# Reading a nanobody interface, mutation by mutation

The target, a DUF1642 domain-containing protein from Enterobacterales: MIDKENIVDGIIITHEDNPNKKLIFNFYSWVEVLKAIIVKYANKSESEAEYLVLNHPAVYGYKNSYMSVALLGHESEYDWAMLMAYGHEYWEKGVPAYEPEGFDEWLEQYKKEHNLARFIFE

The starting binder, a nanobody: QVQLQESGGGLVEAGGSLRLSCLGSGLTLSSTTMGWFRQAPGKEREFVASISWNGRRTNYADSVKGRFTISRDNAKNTVYLQMSSLKPEDTAVYYCAGRDEFGGLVWGQGTQVTVSS

In silico complex, binder last:
């Protein structure tokens, strides 16, 4: 179980081989976005969404390494949310394999309204 | 435990093509974010390409975009990197990588690609 006090934005991660190469990981914002997607697109309560996200290995077991965190962002927030809500290979279970129409607009508005940051910066 | 094995490297002339393969065992690769990375002598290991677990999203480093194609074959538990229009600058050890269920990277042993001018 992850300690919620460690779910914060602004985590600076330095490249293992290049100390001048850094990214900023906005872990809190990422978790909040995943919960919001699960509520809206997987028809779960807020408490169910929180349980699914915080108890997923990608959250409680994340590794603080540049390459690992960078690769997290190579799956969309929608894909992470559906994995957490429905499990592996969710697209074989009738869950859409890609974002519904209007998803990007909804998500950008949600982030603005809730003061949530981009997942990562370099 | 996921284990990754690269193959398909070799010596090729500039302008040529190679296809790299990454065979997985252990966890099902179709539920794992997969990517290719490379490291030239004296340089940092750099991202080359990635493919989402459902196959619908791919990403490429700018230096390879339009020349390299990542793909997956879930029936064979294998991820591929098709490399075309190869340049001497593409010379490196190429590594397959995947994120395990705990968010860590699992790496293959690497396969050498050498592009002669």
């Amino acid at each position: 179980m992850i300690d919620k006090e460690n779910i914060v934005d602004g985590i600076i991660i330095t490249h293992e081989d290049n100390p001048n190469k850094k990214l900023i990981f906005n872990f809190y914002s990422w978790v909040e976005v995943l919960k919001a997607i699960i509520v809206k697109y997987a028809n779960k309560s807020e408490s169910e969404a929180e349980y699914l996200v915080l108890n997923h290995p990608a959250v409680y077991g994340y590794k603080n390494s540049y390459m690992s965190v960078a690769l997290l962002g190579h799956e969309s927030e929608y894909d992470w949310a559906m994995l957490m809500a429905y499990g592996h290979e969710y697209w074989e279970k009738g869950v859409p394999a890609y974002e519904p129409e209007g998803f990007d607009e909804w998500l950008e508005q949600y982030k603005k309204e809730h003061n949530l940051a981009r997942f990562i910066f370099e | 435990q996921v284990q990754l094995q690269e193959s398909g490297g070799g010596l090729v002339e500039a302008g040529g093509s190679l296809r790299l393969s990454c065979l997985g065992s252990g966890l099902t690769l179709s539920s794992t974010t997969m990517g290719w990375f490379r490291q030239a002598p004296g340089k940092e290991r750099e991202f080359v390409a990635s493919i989402s677990w459902n196959g619908r999203r791919t990403n490429y480093a700018d230096s390879v975009k339009g020349r390299f194609t990542i793909s997956r074959d879930n029936a064979k538990n294998t991820v591929y990197l098709q490399m075309s229009s190869l340049k001497p600058e593409d010379t490196a050890v190429y590594y397959c990588a995947g994120r395990d269920e705990f968010g860590g990277l699992v790496w293959g042993q690497g396969t050498q690609v050498t592009v002669s001018s």

The site is largely helical, with surrounding loops. The target offers nonpolar surface at M67, L71, L72, W80, L83 and W91, and polar groups at H74, E75, D79 and E99. Numbering runs sequentially along each chain, without an antibody scheme.

All structures and outcomes here are computed predictions, untested by experiment. Each round mutates the baseline, the best design so far.

## Round 1: S50Q and R57N

Would S50Q with R57N be a step backward for this binder?

Prediction: Yes, binding worsens greatly. In the baseline's CDR2, S50 hydrogen-bonds to target H74 and R57 forms a salt bridge with target E99. The variant cannot be placed reliably, so its contacts are unknown. Crowding at 50 or lost charge at 57 could be responsible. Both mutations are dropped.

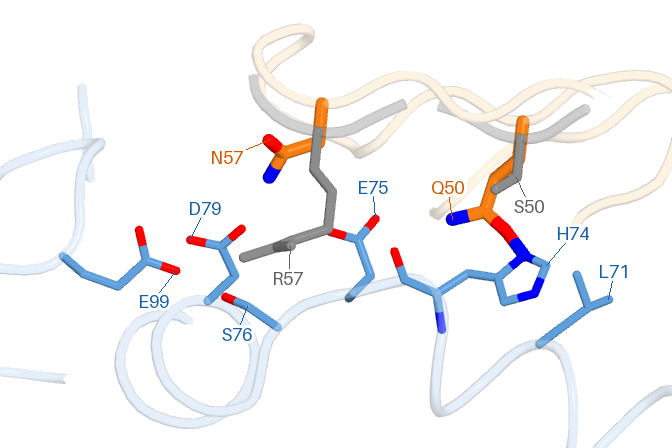
S50Q and R57N near target H74 and E99, with old side chains gray, new ones orange and target residues blue. Throughout, dashed lines are the polar contacts of just the one model drawn; a bond that most other predictions lack is treated as absent in the text.

## Round 2: R56A and G103L

Could you check whether R56A with G103L gives the target a stronger partner?

Prediction: Yes, a stronger partner. In CDR2, R56 lies against target A97 and Y98, while alanine reaches only Y98. In CDR3, G103L gives up a backbone hydrogen bond to target S68 and makes no lasting contact. Binder E101 gains a hydrogen bond to target H56, but the contacts do not clearly explain the improvement. Both mutations join the baseline.

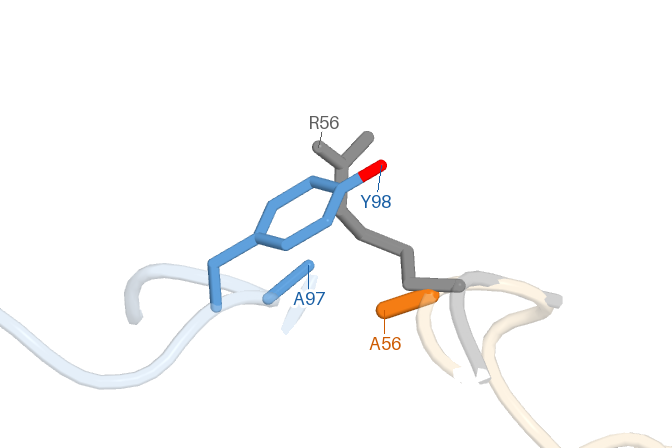
R56A beside target A97 and Y98.

## Round 3: T33A and L105I

Verdict on T33A with L105I?

Prediction: Strongly detrimental. In CDR1, T33 touches target H74 and hydrogen-bonds to E75; alanine only rests against E75. In CDR3, I105 keeps leucine's contacts with target M67 and S68 and adds L71. The missing hydroxyl is the likelier culprit, though neither mutation is tested alone. The baseline stays.

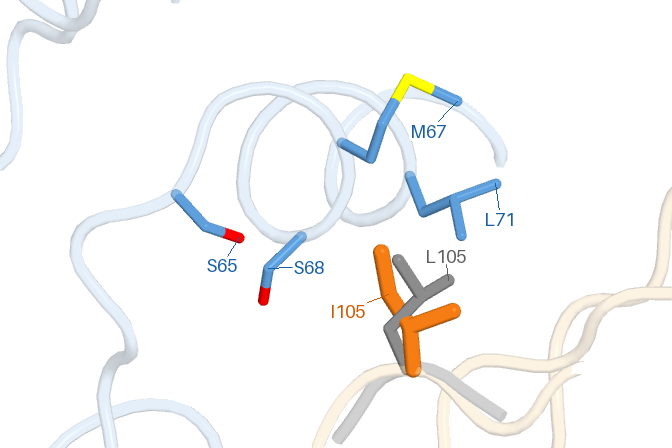
L105I with target M67, S68 and L71.

## Round 4: W53F

Does W53F weaken or strengthen the association with the target?

Prediction: Strengthens it. This CDR2 residue sits among target E75, D79, W80, L83 and W91. Phenylalanine keeps those contacts and the backbone hydrogen bond to E75, losing tryptophan's contact and hydrogen bond with Y90. Binder framework residues E44 and R45 gain contacts with target H15 and D17, respectively. A smaller nonpolar ring may seat better in this pocket. W53F is kept.

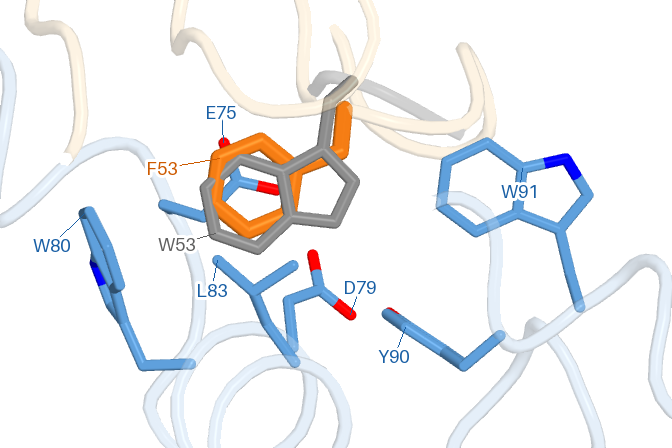
W53F among target E75, W80, L83, Y90 and W91.

## Round 5: F102Y

Would the F102Y variant bind more weakly than the baseline, or more strongly?

Prediction: Probably neither; roughly equal. Either ring at this CDR3 position leans on target P57, and the added hydroxyl finds no partner. F102 stays.

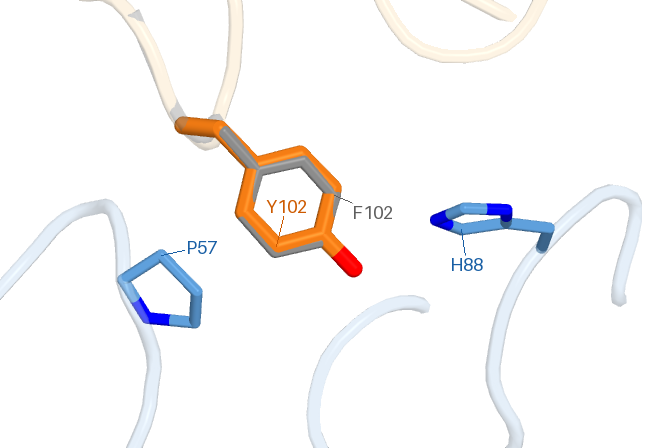
F102Y near target P57 and H88.

## Round 6: T33R and R99L

Is the effect of T33R with R99L on affinity enhancing, neutral or detrimental?

Prediction: Detrimental. R33 replaces threonine's hydrogen bond to target E75 with a salt bridge and also bonds to the H74 backbone. In CDR3, L99 retains contact with target L71 and L72 but loses arginine's contact with Y62 and hydrogen bonds to A58 and S68. Binder R45, S50 and E101 also lose contacts, suggesting a shifted fit. Neither mutation is adopted here.

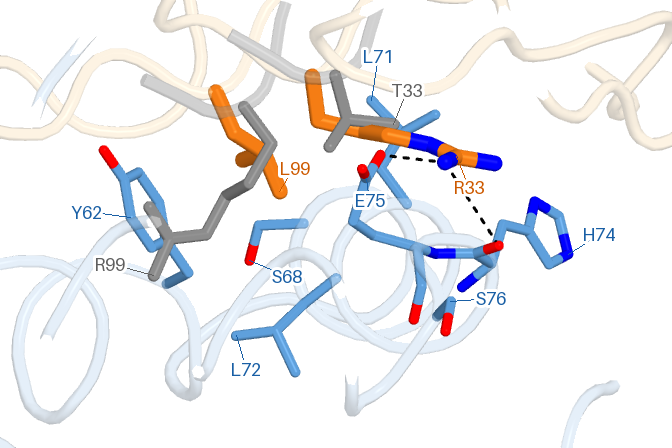
T33R and R99L with target S68, L71, L72, H74 and E75.

## Round 7: T33Y and N59Q

Would T33Y with N59Q set this binder back?

Prediction: Yes, binding worsens. Y33 hydrogen-bonds to target H74 but abandons E75. In CDR2, Q59 bonds to the backbone of H74, which asparagine only grazes. Binder E44 and R45 lose contacts, perhaps because the bulky ring tilts the nanobody. The baseline is unchanged.

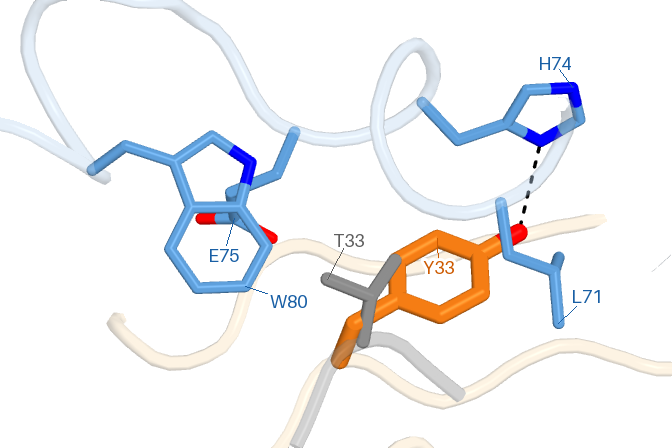
T33Y near target L71, H74 and E75.

## Round 8: N59D and R99L

Does N59D with R99L give the target a stronger partner than the baseline?

Prediction: Yes, a stronger one. D59 gains a hydrogen bond to target H74 as binder S50 loses its own. L99 sheds arginine's hydrogen bonds but stays against target Y62, L71 and L72, a surface suited to leucine. Binder N54 gains bonds to target D79 and Y90. Since R99L also appears in round 6, either T33R hurts there or N59D helps here, or both. The pair is carried forward.

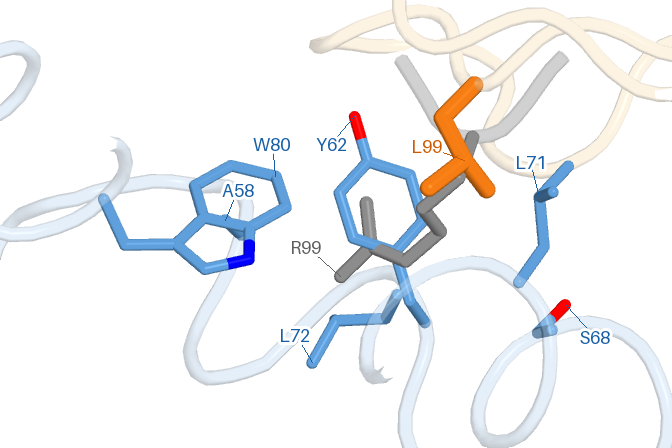
R99L with target Y62, L71 and L72.

## Round 9: A56V

What is the verdict on A56V?

Prediction: Neutral. Valine adds target A97 to alanine's contact with Y98, but this extra loop contact apparently counts for little. A56 stays.

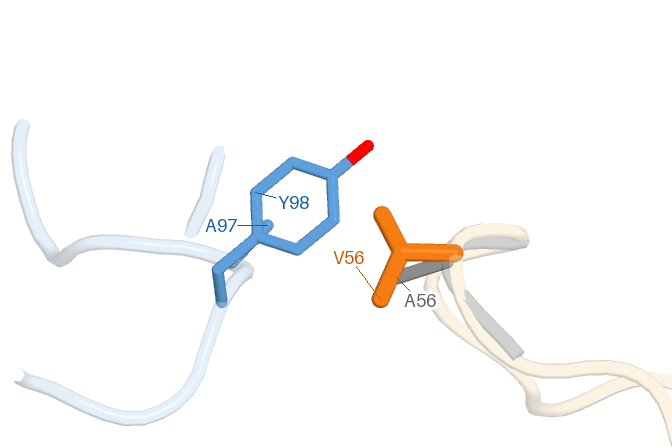
A56V beside target A97 and Y98.

## Round 10: S52H

Does S52H weaken or strengthen the association?

Prediction: Weakens it. In CDR2, S52 merely brushes target E75 and D79. Histidine hydrogen-bonds to both and to the H74 backbone, yet binder S50 and D59 lose their packing against H74. The larger side chain may gain its bonds by displacing its neighbors. S52 stays.

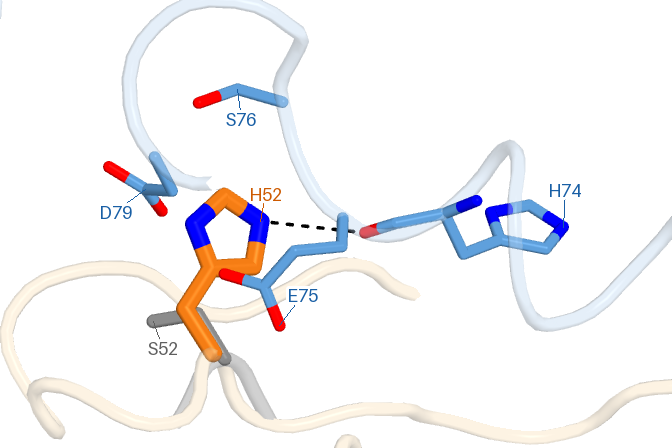
S52H with target H74, E75, S76 and D79.

## Round 11: F53H

Would the F53H variant bind more weakly or more strongly?

Prediction: More weakly, most likely. Histidine adds a hydrogen bond to target E75 but loses contact with D79, W80 and Y90. A small polar ring seems to fill this largely nonpolar pocket poorly. F53 stays.

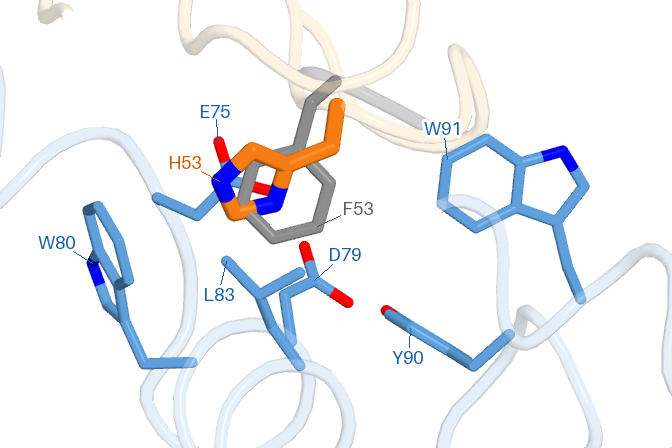
F53H among target E75, D79, W80 and Y90.

## Round 12: A56I

How would you classify A56I: enhancing, neutral or detrimental?

Prediction: Neutral. Like valine, isoleucine touches target A97 as well as Y98, again suggesting that added bulk here buys little. Alanine remains.

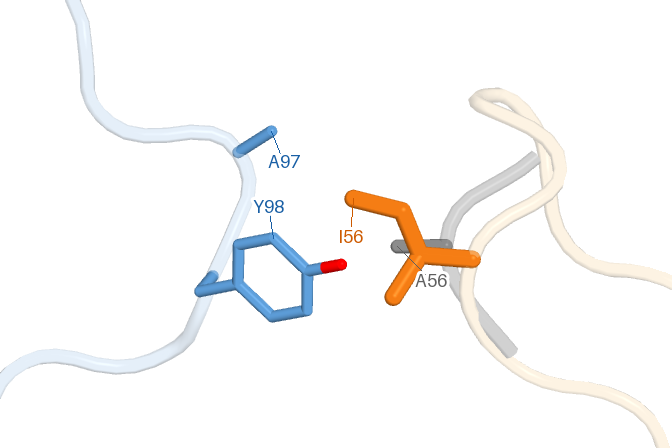
A56I beside target A97 and Y98.

## Round 13: F53H and E101D

Would F53H with E101D be a step backward?

Prediction: Yes, binding worsens. H53 again loses target W80 and Y90. In CDR3, the shorter D101 still touches target P57 and hydrogen-bonds to H88, but loses packing against H88 and a backbone bond to Y62. F53H is unfavorable alone, so aspartate's share is unclear. Both are dropped.

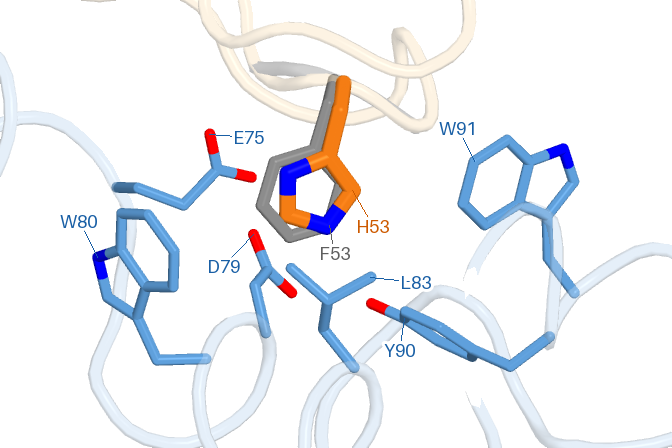
F53H with target E75, W80, L83, Y90 and W91.

## Round 14: F53L and G104I

Could you check whether F53L with G104I makes a stronger partner?

Prediction: No, a weaker one. Leucine loses the ring's contacts with target D79, W80 and L83. In CDR3, G104 skims target G61 and Y62, whereas isoleucine finds no stable contact, and binder E101 leaves target H88. An underfilled pocket or a rearranged loop could explain the result. The baseline stands.

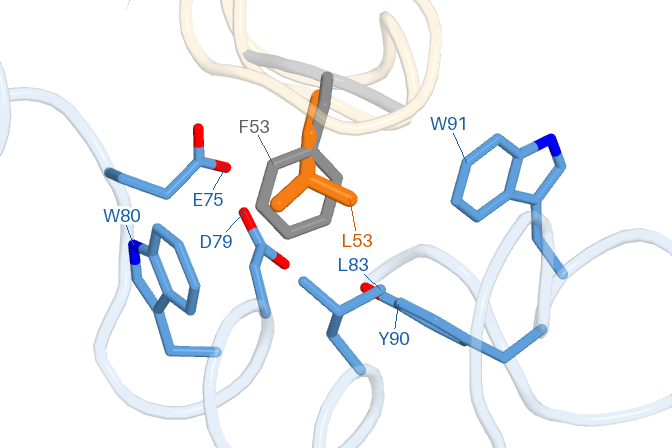
F53L among target D79, W80, L83 and W91.

## Round 15: S50Y

Verdict on S50Y?

Prediction: Detrimental. Serine simply rests against target H74. Tyrosine also bonds to its backbone and reaches E75, but binder D59 loses its hold on H74. The ring probably crowds out a more useful interaction. S50 stays.

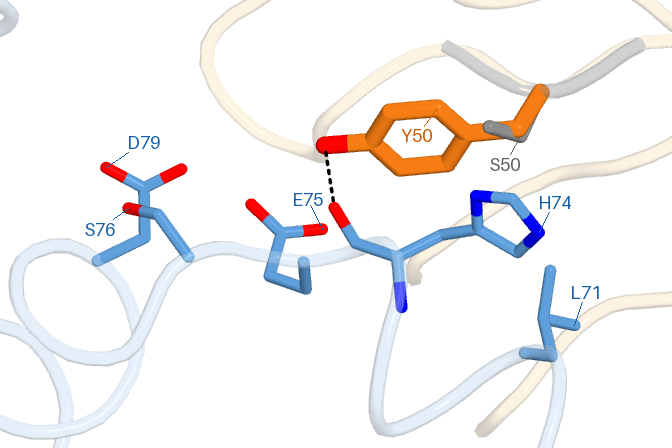
S50Y near target H74 and E75.

## Round 16: E101I

Does E101I weaken or strengthen the association?

Prediction: Strengthens it. Glutamate touches target P57 and hydrogen-bonds to H88 and, through its backbone, Y62. Isoleucine trades all of these for contact with target W80. Covering that aromatic surface, with no charge to strip of water, plausibly outweighs the lost bonds. E101I joins the baseline.

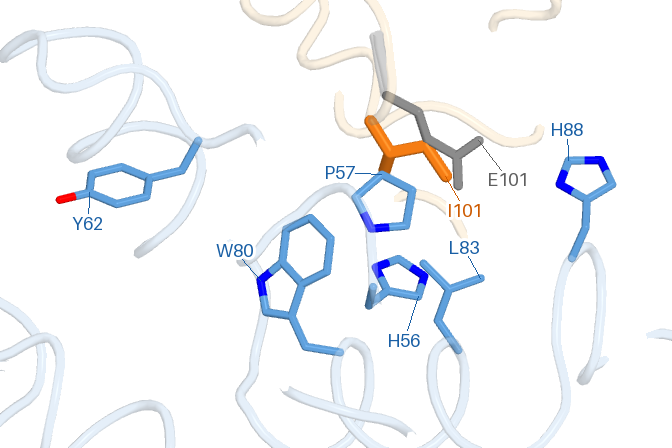
E101I with target P57, Y62, W80 and H88.

## Round 17: S50G and L99N

Would the variant with S50G and L99N bind more weakly or more strongly?

Prediction: Much more weakly, most likely. Glycine removes serine's light contact with target L71 and H74. N99 hydrogen-bonds to target S68 and keeps L71 and L72, but loses W80. A polar amide may suit this greasy patch poorly, though glycine could also loosen the binder's fold. Neither is kept.

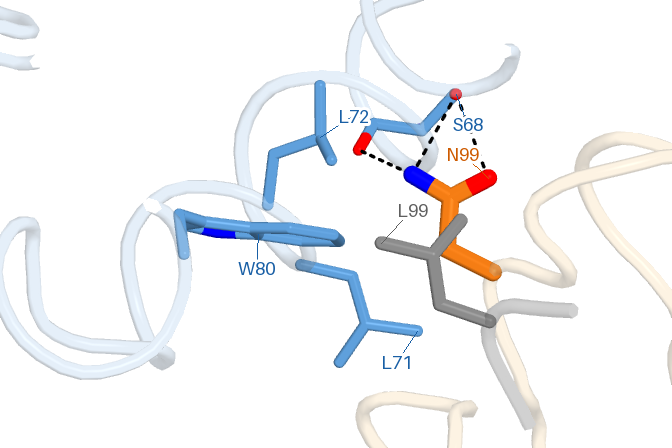
L99N with target S68, L71, L72 and W80.

## Round 18: D100L and F102N

Is D100L with F102N enhancing, neutral or detrimental?

Prediction: Detrimental. Neither residue at CDR3 position 100 holds a contact with the target. N102 scarcely reaches target P57, where phenylalanine packs. Losing the ring is a plausible cause, although D100L might alter the loop's shape. Both are dropped.

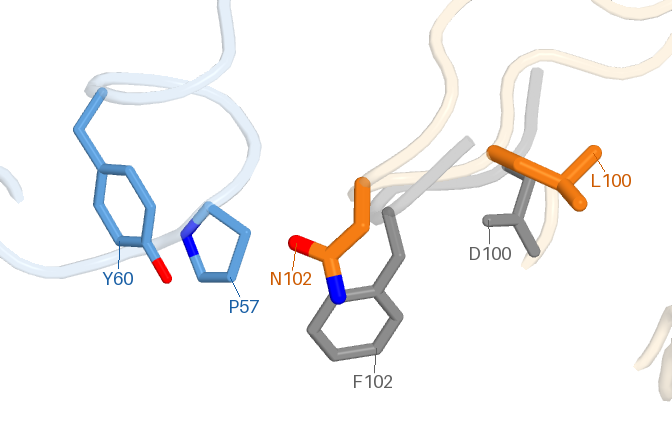
D100L and F102N near target P57 and Y60.

## Round 19: F53Y and G98F

Would F53Y with G98F be a step backward?

Prediction: Yes, a large one. Y53 keeps only target W91 among its pocket contacts and loses the backbone bond to E75. At the base of CDR3, G98 grazes target L71, while phenylalanine makes no lasting contact. Binder T33 and N54 also lose contacts. Either the hydroxyl or the new bulk at 98 could unseat the binder. Neither is kept.

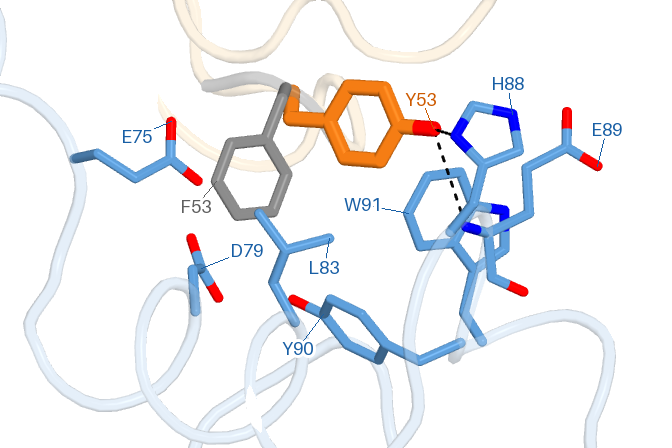
F53Y near target E75, L83, Y90 and W91.

## The resulting design

The best design is that of round 16, carrying W53F, R56A, N59D, R99L, E101I and G103L. It is predicted to bind far better than the start, with a confidently modelled interface.

Its sequence: QVQLQESGGGLVEAGGSLRLSCLGSGLTLSSTTMGWFRQAPGKEREFVASISFNGARTDYADSVKGRFTISRDNAKNTVYLQMSSLKPEDTAVYYCAGLDIFLGLVWGQGTQVTVSS

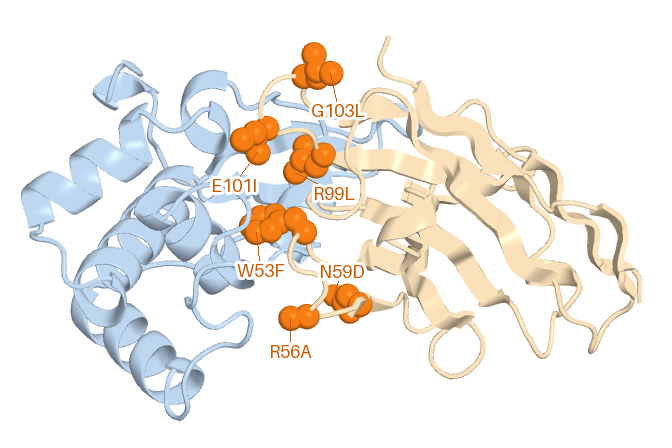
The final complex, with the target pale blue, the binder pale orange and side chains that differ from the start as orange spheres.

## What this target wants

The predictions favor nonpolar side chains around target W80: phenylalanine at binder position 53, isoleucine at 101 and, with less direct evidence, leucine at 99. Either aromatic ring tested at 102 serves against target P57, and position 56 accepts alanine, valine or isoleucine.

Around target H74 and E75, they favor compact polar residues: T33, S50, S52 and D59, although the evidence for 33 and 59 comes from paired mutations. Binder N54 and R57 supply polar contacts to target D79, Y90 and E99. Binder F37, R45, L105 and W107 cover target M67, and binder E44 pairs with target K21.

The predictions disfavor bulk at 50 and 52, histidine at 53 and, less certainly, any tested replacement of T33. They also disfavor adding hydrogen bonds at the expense of nonpolar packing or a neighbor's contacts.